The target, an ImmA/IrrE family metallo-endopeptidase from the Bacillus cereus group: MCRWIDLKIQHLITKYGTADPFELACALNITIVPSYSAKIFGLFTTYKRVKMIHIYDELSEEMKRFICAHELGHAILHPEVNTPFMRENTLLSTEKIEVQANYFATKLLLSEQDFSKYQTKAQVLMTCGIPPEMQRFLK

The starting design, a 64-residue minibinder: NKEEEKEVEKQNRELLEILGKYGEEAIEEVIKILENLVKVLGTKDSKDFLKDFKKAYKKWKKEQ

Folding the sequences together gives this model.
Amino acid sequence: MCRWIDLKIQHLITKYGTADPFELACALNITIVPSYSAKIFGLFTTYKRVKMIHIYDELSEEMKRFICAHELGHAILHPEVNTPFMRENTLLSTEKIEVQANYFATKLLLSEQDFSKYQTKAQVLMTCGIPPEMQRFLK
Amino acid sequence: NKEEEKEVEKQNRELLEILGKYGEEAIEEVIKILENLVKVLGTKDSKDFLKDFKKAYKKWKKEQ
């Protein structure tokens, strides 16, 4: 389903030497800005040539990291689309571009570590700070 | 300049069309986000973004 996304992730990691979504955003000249709307957890915007990812400041550090990876997915995969991350609803979205952004975020964050065959999917996601709803993207 | 203004109008319009699918409440939440952007950055561009987006929203509402 998403082999082309896997290839894009590998290209980014190879080109910039990191899988950290905040470091990748910096490398891509995307400014990370705290926001204070509890209804929108994340949003990617462009104004003139300035690119920004807005992240709800009261989220846990793990959730902020996931939201950053998700919005980065939009910036890489869907550069002409400005779809908001609507609270927890977007975690379960079936919209194609949101599924792809969630997949991107999940695979990017998983790429930082190797896991034994004895760990459960839930343990793997928890170790990487990935929401449990992303379990559907693990094999 | 004129090319920048056209690009800003296009970007704001695209955002409004997407947000409108969630309802005007989502647009109002983005206005709050842009108000906080002004607070965080305080730059001319952040202030202009808020102003330009509000102007675009007003026009968008009349077209509904």

The binder's three helices lay across target strands carrying Val33, Thr45, Tyr47, Met52 and His54, and reached loops around Lys39, Lys48 and Pro84. Every structure and binding effect here is a model's prediction, presumably reasonable but never measured. Each step mutated the reference, meaning the best binder so far.

The first step was N36D+F49A. The binder's Asn36 had rested on target Tyr36, and its Phe49 on target Thr45, Tyr47 and Met52. The change was predicted to hurt binding badly. The model could no longer place the binder reliably, and either mutation might have been responsible.

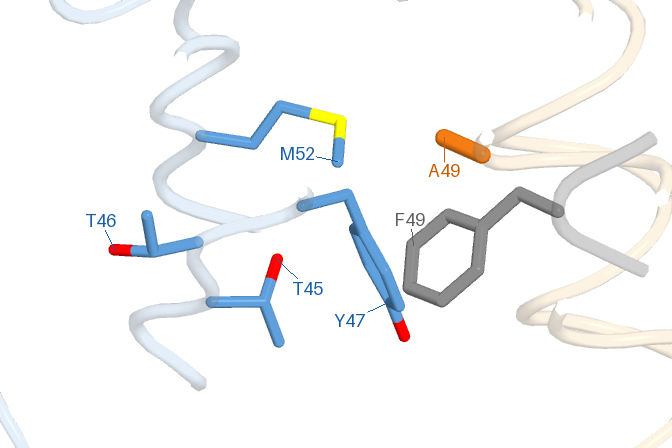
F49A near target Thr45, Tyr47 and Met52, with the old side chain gray, the new one orange and target residues blue. These views use one predicted model apiece and draw its polar contacts as dashes; the text counts only contacts that most of the models share.

Next came F49A alone, removing the ring from those same three target residues. The prediction was a probable severe impairment. Again no dependable complex emerged, so this mutation sufficed without N36D. Alanine presumably left the largely hydrophobic patch uncovered.

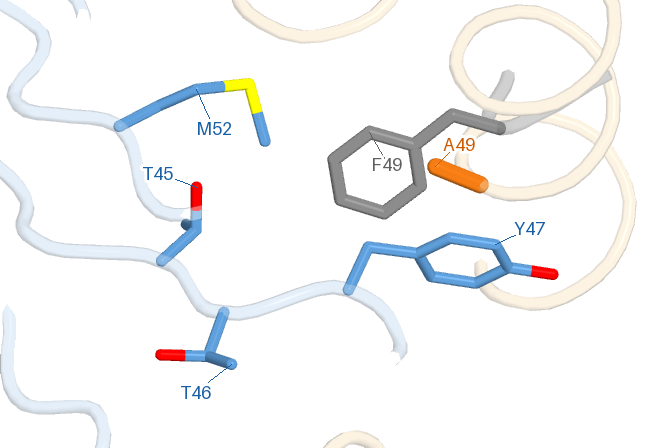
F49A with target Thr45, Thr46, Tyr47 and Met52.

In I33V+D52F, the binder's Ile33 had sat among target Ser35, Ser37, Ile40 and His54, while its Asp52 had hydrogen-bonded to target Tyr47. With this pair, the modelled complex seemed far more loosely bound. Its arrangement was uncertain; lost packing, the lost hydrogen bond or both could have been the cause.

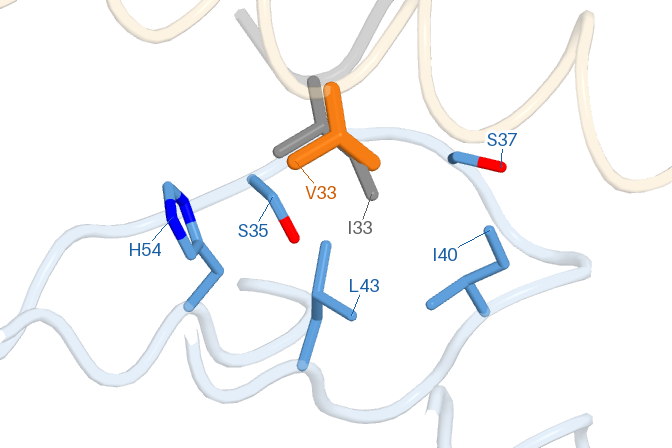
I33V with target Ser35, Ser37, Ile40, Leu43 and His54.

V8E+F49L changed the binder's Val8, which had touched target Tyr47 and Lys48, along with Phe49. Afterward, the binder was predicted to bind much more loosely. Glu8 kept valine's neighbors, but Leu49 reached only Tyr47, and the first helix lost contacts with target Thr46, Lys48 and Pro84. Leucine may have been too small to span the patch.

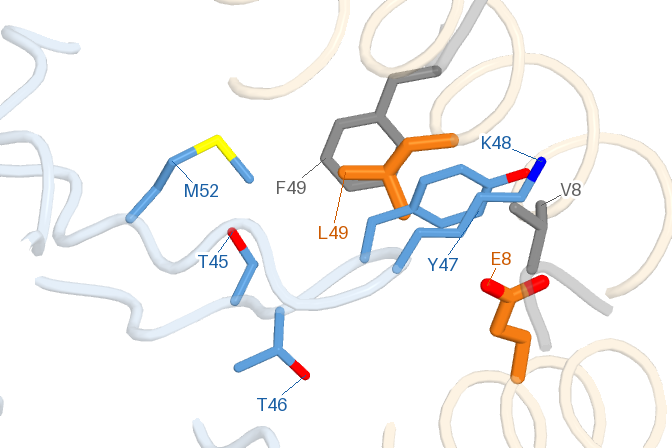
F49L+V8E with target Thr45, Thr46, Tyr47, Lys48 and Met52.

E25K+E29N replaced two binder glutamates. Glu25 had grazed target Lys39; Glu29 had hydrogen-bonded to target Ser37 and leaned on Lys39 and Ile40. Were the binder to take on both, the expected result would be a large loss of binding. No trustworthy placement was found. Adding positive charge near Lys39 and shortening the side chain that reached Ser37 were both plausible causes.

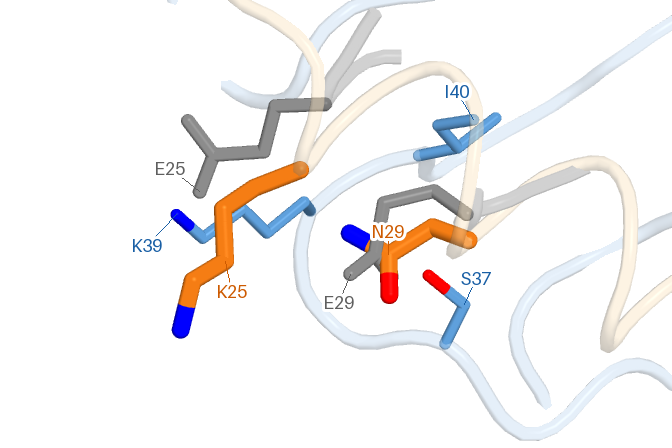
E29N+E25K with target Ser37, Lys39 and Ile40.

For E14D+D48Q, the binder's Glu14 had been near the like-charged target Glu80, and its Asp48 against target Tyr47. Predicted affinity stayed about level with the reference. Asp14 remained near Glu80 and Gln48 still touched Tyr47, so little had changed at the interface.

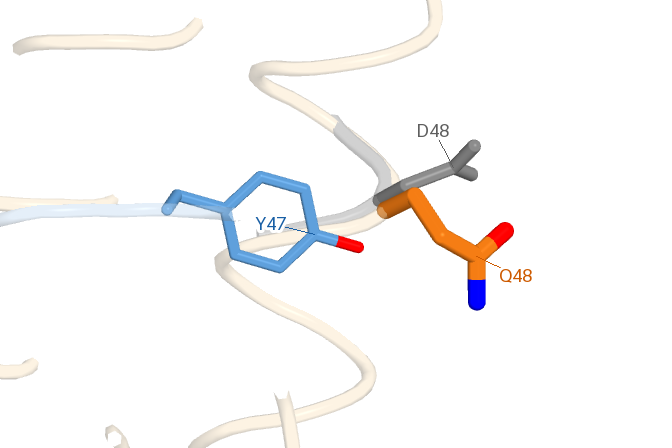
D48Q with target Tyr47.

D45N+F49L altered the binder's Asp45, which had formed a salt bridge with target Lys48, and again its Phe49. The change was computed to hurt binding greatly. Asn45 touched Tyr47 instead, while Leu49 lost target Thr45 and Met52. The same first-helix contacts vanished as with V8E+F49L, pointing to the shared leucine without isolating it.

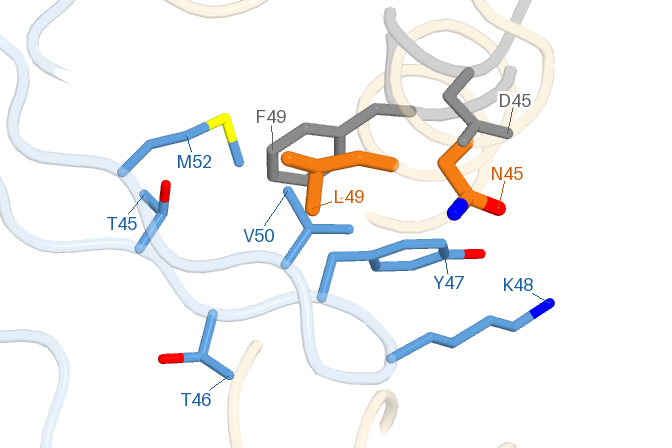
F49L+D45N with target Thr45, Thr46, Tyr47, Lys48, Val50 and Met52.

Y22F+D45L changed the binder's Tyr22, which had covered target Pro84 and Met86, and the salt-bridging Asp45. The model predicted an improvement, and this design became the reference. Phe22 kept both neighbors, Leu45 settled against target Tyr47 and Val50, and binder Asp48 gained a backbone hydrogen bond to Tyr47. Both new side chains plausibly suited their nonpolar surroundings, and the salt bridge appeared dispensable.

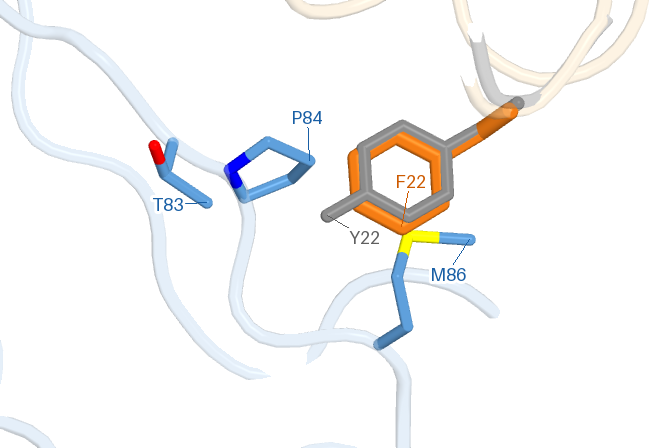
Y22F with target Thr83, Pro84 and Met86.

I33Y+L34T involved the binder's Ile33, nestled between target Ile40 and His54, and its Leu34, which had no consistent target contact. With these mutations, the predicted complex seemed much more loosely bound. The binder could not be docked with confidence. Tyrosine may have crowded a closely fitted space, or threonine may have weakened the binder's own helix.

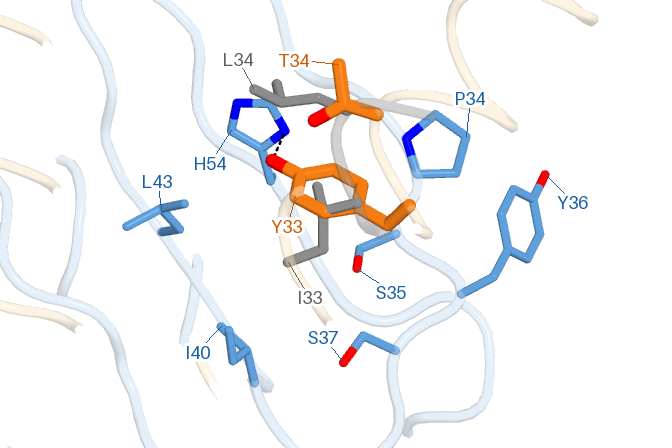
I33Y+L34T with target residues including Ser35, Ser37, Ile40 and His54.

F49Y+D52Q added a hydroxyl to the binder's Phe49 and replaced its Asp52, both partners of target Tyr47. After this, the binder was predicted to bind more loosely. Tyr49 retained the ring's three neighbors, but Gln52 only brushed Tyr47. New polar contacts from binder Asp48 apparently did not compensate for the lost Asp52 hydrogen bond, a poorly accommodated hydroxyl, or both.

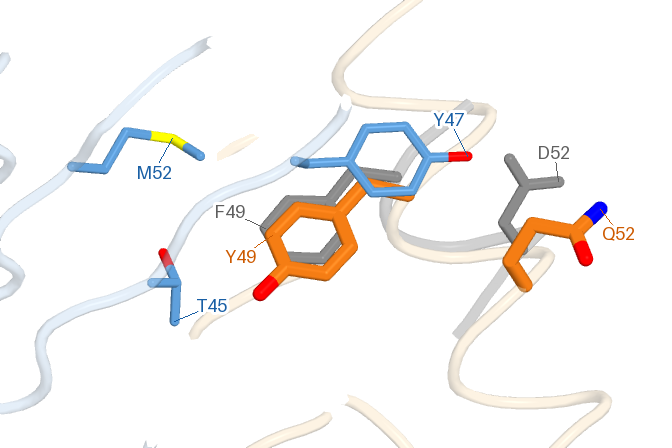
F49Y+D52Q with target Thr45, Tyr47 and Met52.

E29Q removed the charge from the binder's Glu29, the hydrogen-bond partner of target Ser37. Were the binder to adopt it, essentially no change in binding would be expected. Gln29 kept that bond and the packing on target Lys39 and Ile40, while binder Glu25 formed a salt bridge with Lys39. Length and hydrogen bonding seemed to matter more here than charge.

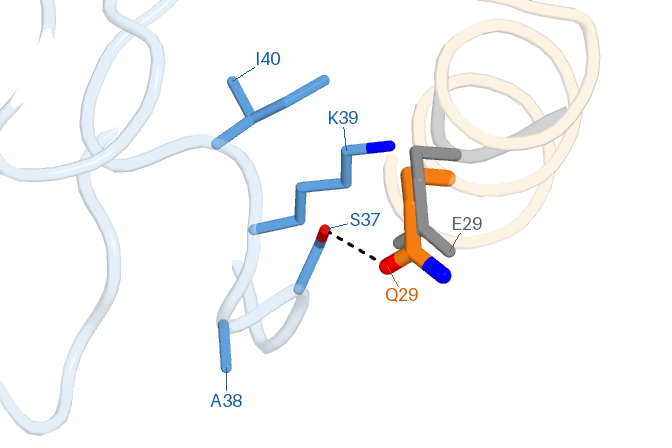
E29Q with target Ser37, Ala38, Lys39 and Ile40.

Q11E put a charge on the binder's Gln11, which had lain against target Thr46. Predicted affinity improved, and this design became the reference. Glu11 still touched Thr46; binder Leu45 gained contact with target Lys48, and binder Leu15 lost target Asn82. These small shifts did not clearly explain the gain.

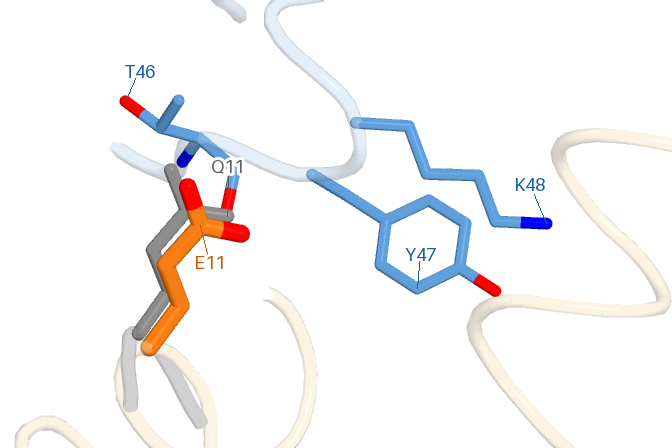
Q11E with target Thr46, Tyr47 and Lys48.

V8I+F49V enlarged the binder's Val8, beside target Tyr47 and Lys48, and shrank its Phe49, over target Thr45, Tyr47 and Met52. The change was predicted to hurt binding severely. The model found no convincing complex. That fitted the earlier results with nonaromatic residues at position 49, although Ile8 could not be excluded as a cause.

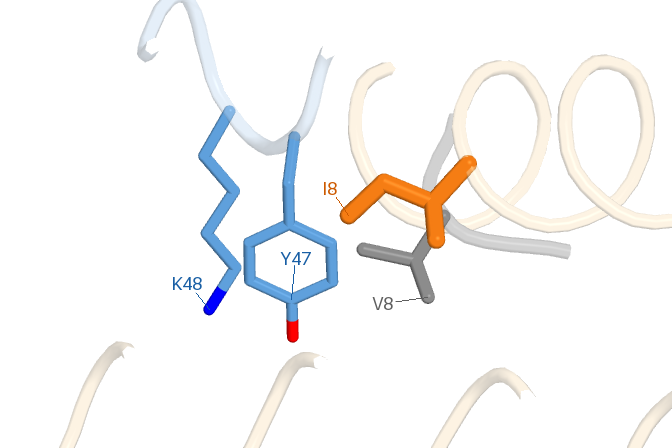
V8I with target Tyr47 and Lys48.

E11Y+F22Y changed the binder's Glu11, on target Thr46, and its Phe22, on target Thr83, Pro84 and Met86. The computed outcome was a probable wash. Tyr11 hydrogen-bonded to target Asn82 and the backbone of Phe44 and Thr46, while Tyr22 lost Thr83. Either the mutations offset each other or the added bonds were worth little.

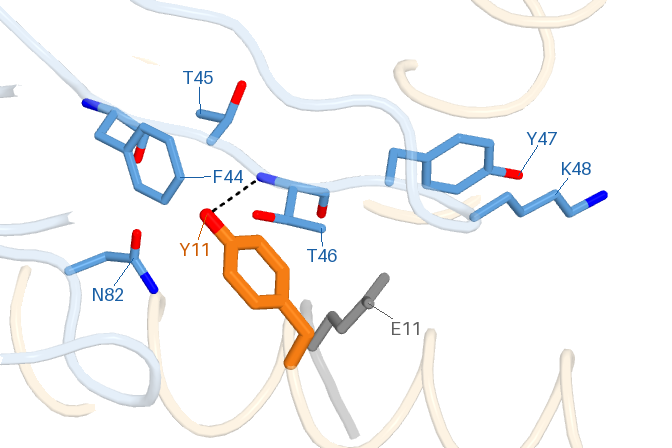
E11Y with target residues including Phe44, Thr45, Thr46 and Asn82.

In E25I+L37W, the binder's Glu25 had made no lasting contact, and its Leu37 had packed against target Val33, Met52 and His54. With both mutations, the computed complex seemed far more loosely bound. Trp37 touched the same residues, Ile25 skimmed target Lys39, and binder Leu45 lost target Lys48. Tryptophan may have been too bulky, but the contacts did not establish why predicted binding suffered.

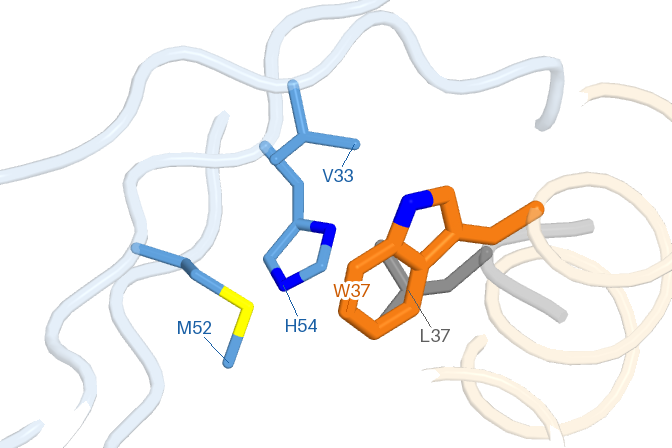
L37W with target Val33, Met52 and His54.

E11R+A26R placed arginines at the binder's Glu11, next to target Thr46, and its Ala26, which had just reached target Ile40. Afterward, the binder was predicted to bind much as before. Arg11 hydrogen-bonded to target Asn82 and the backbone of Pro79, Glu80 and Val81, but binder Ile18 lost its hold on that loop. Arg26 touched target Met86 and the like-charged Lys39. Gains and losses perhaps canceled.

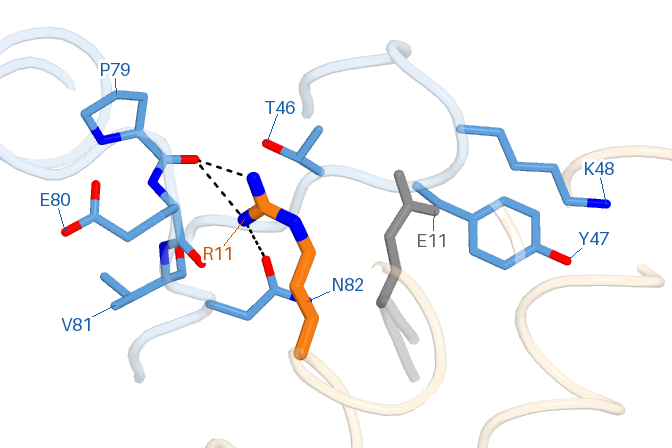
E11R with target residues including Thr46, Pro79, Glu80, Val81 and Asn82.

E7L+V30A changed the binder's Glu7, which had hardly touched target Arg49, and its Val30, which had rested on target Leu43. The expected result was an improvement in binding, and the pair was carried forward. Leu7 packed on target Lys48 and Arg49, probably along their hydrocarbon stems, while Ala30 only grazed Ile40 and Leu43. Binder Glu4 gained a salt bridge to Lys48, and binder Glu11 a hydrogen bond to its backbone. A closer grip on this loop was a plausible explanation, though neither mutation was tried alone.

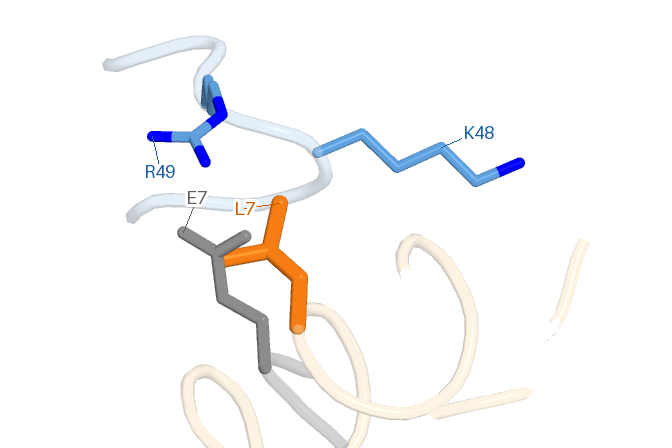
E7L with target Lys48 and Arg49.

The best design overall carried E7L+Q11E+Y22F+V30A+D45L: NKEEEKLVEKENRELLEILGKFGEEAIEEAIKILENLVKVLGTKLSKDFLKDFKKAYKKWKKEQ

Its interface was modelled with confidence, and it was predicted to bind far better than the starting design.

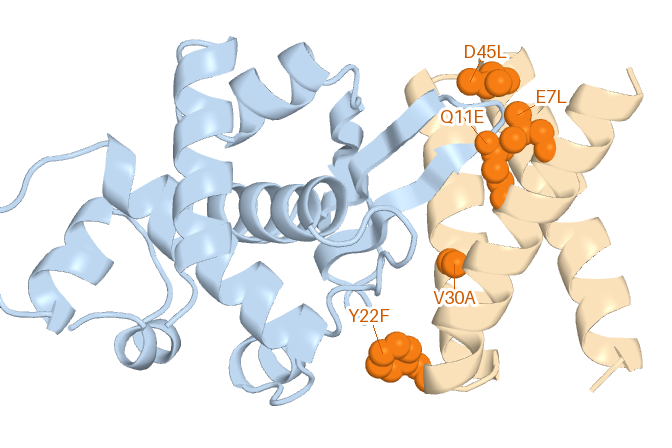
The final complex, with the target pale blue, the binder pale orange and side chains that differ from the start shown as orange spheres.

For this target, the predictions favor a binder that surrounds Tyr47 with phenylalanine at position 49, leucine at 45 and a hydrogen-bonding aspartate at 52. Phe49 has the strongest support, since alanine alone was very damaging and every design with a smaller residue there fared much worse. On the second helix, they favor the medium-sized aliphatic Ile33 and Leu37 around target His54, with glutamate or glutamine at 29 to reach target Ser37. On the first, they favor Leu7 and Glu11 by the target's Lys48 and Arg49, and an aromatic ring at 22 over its Pro84 and Met86.

The predictions argue against shrinking binder position 49 and, less directly because those mutations came in pairs, against resizing 33, enlarging 37, replacing Asp52, or combining lysine at 25 with a shorter residue at 29. Extra hydrogen bonds or salt bridges did not reliably bring a predicted gain.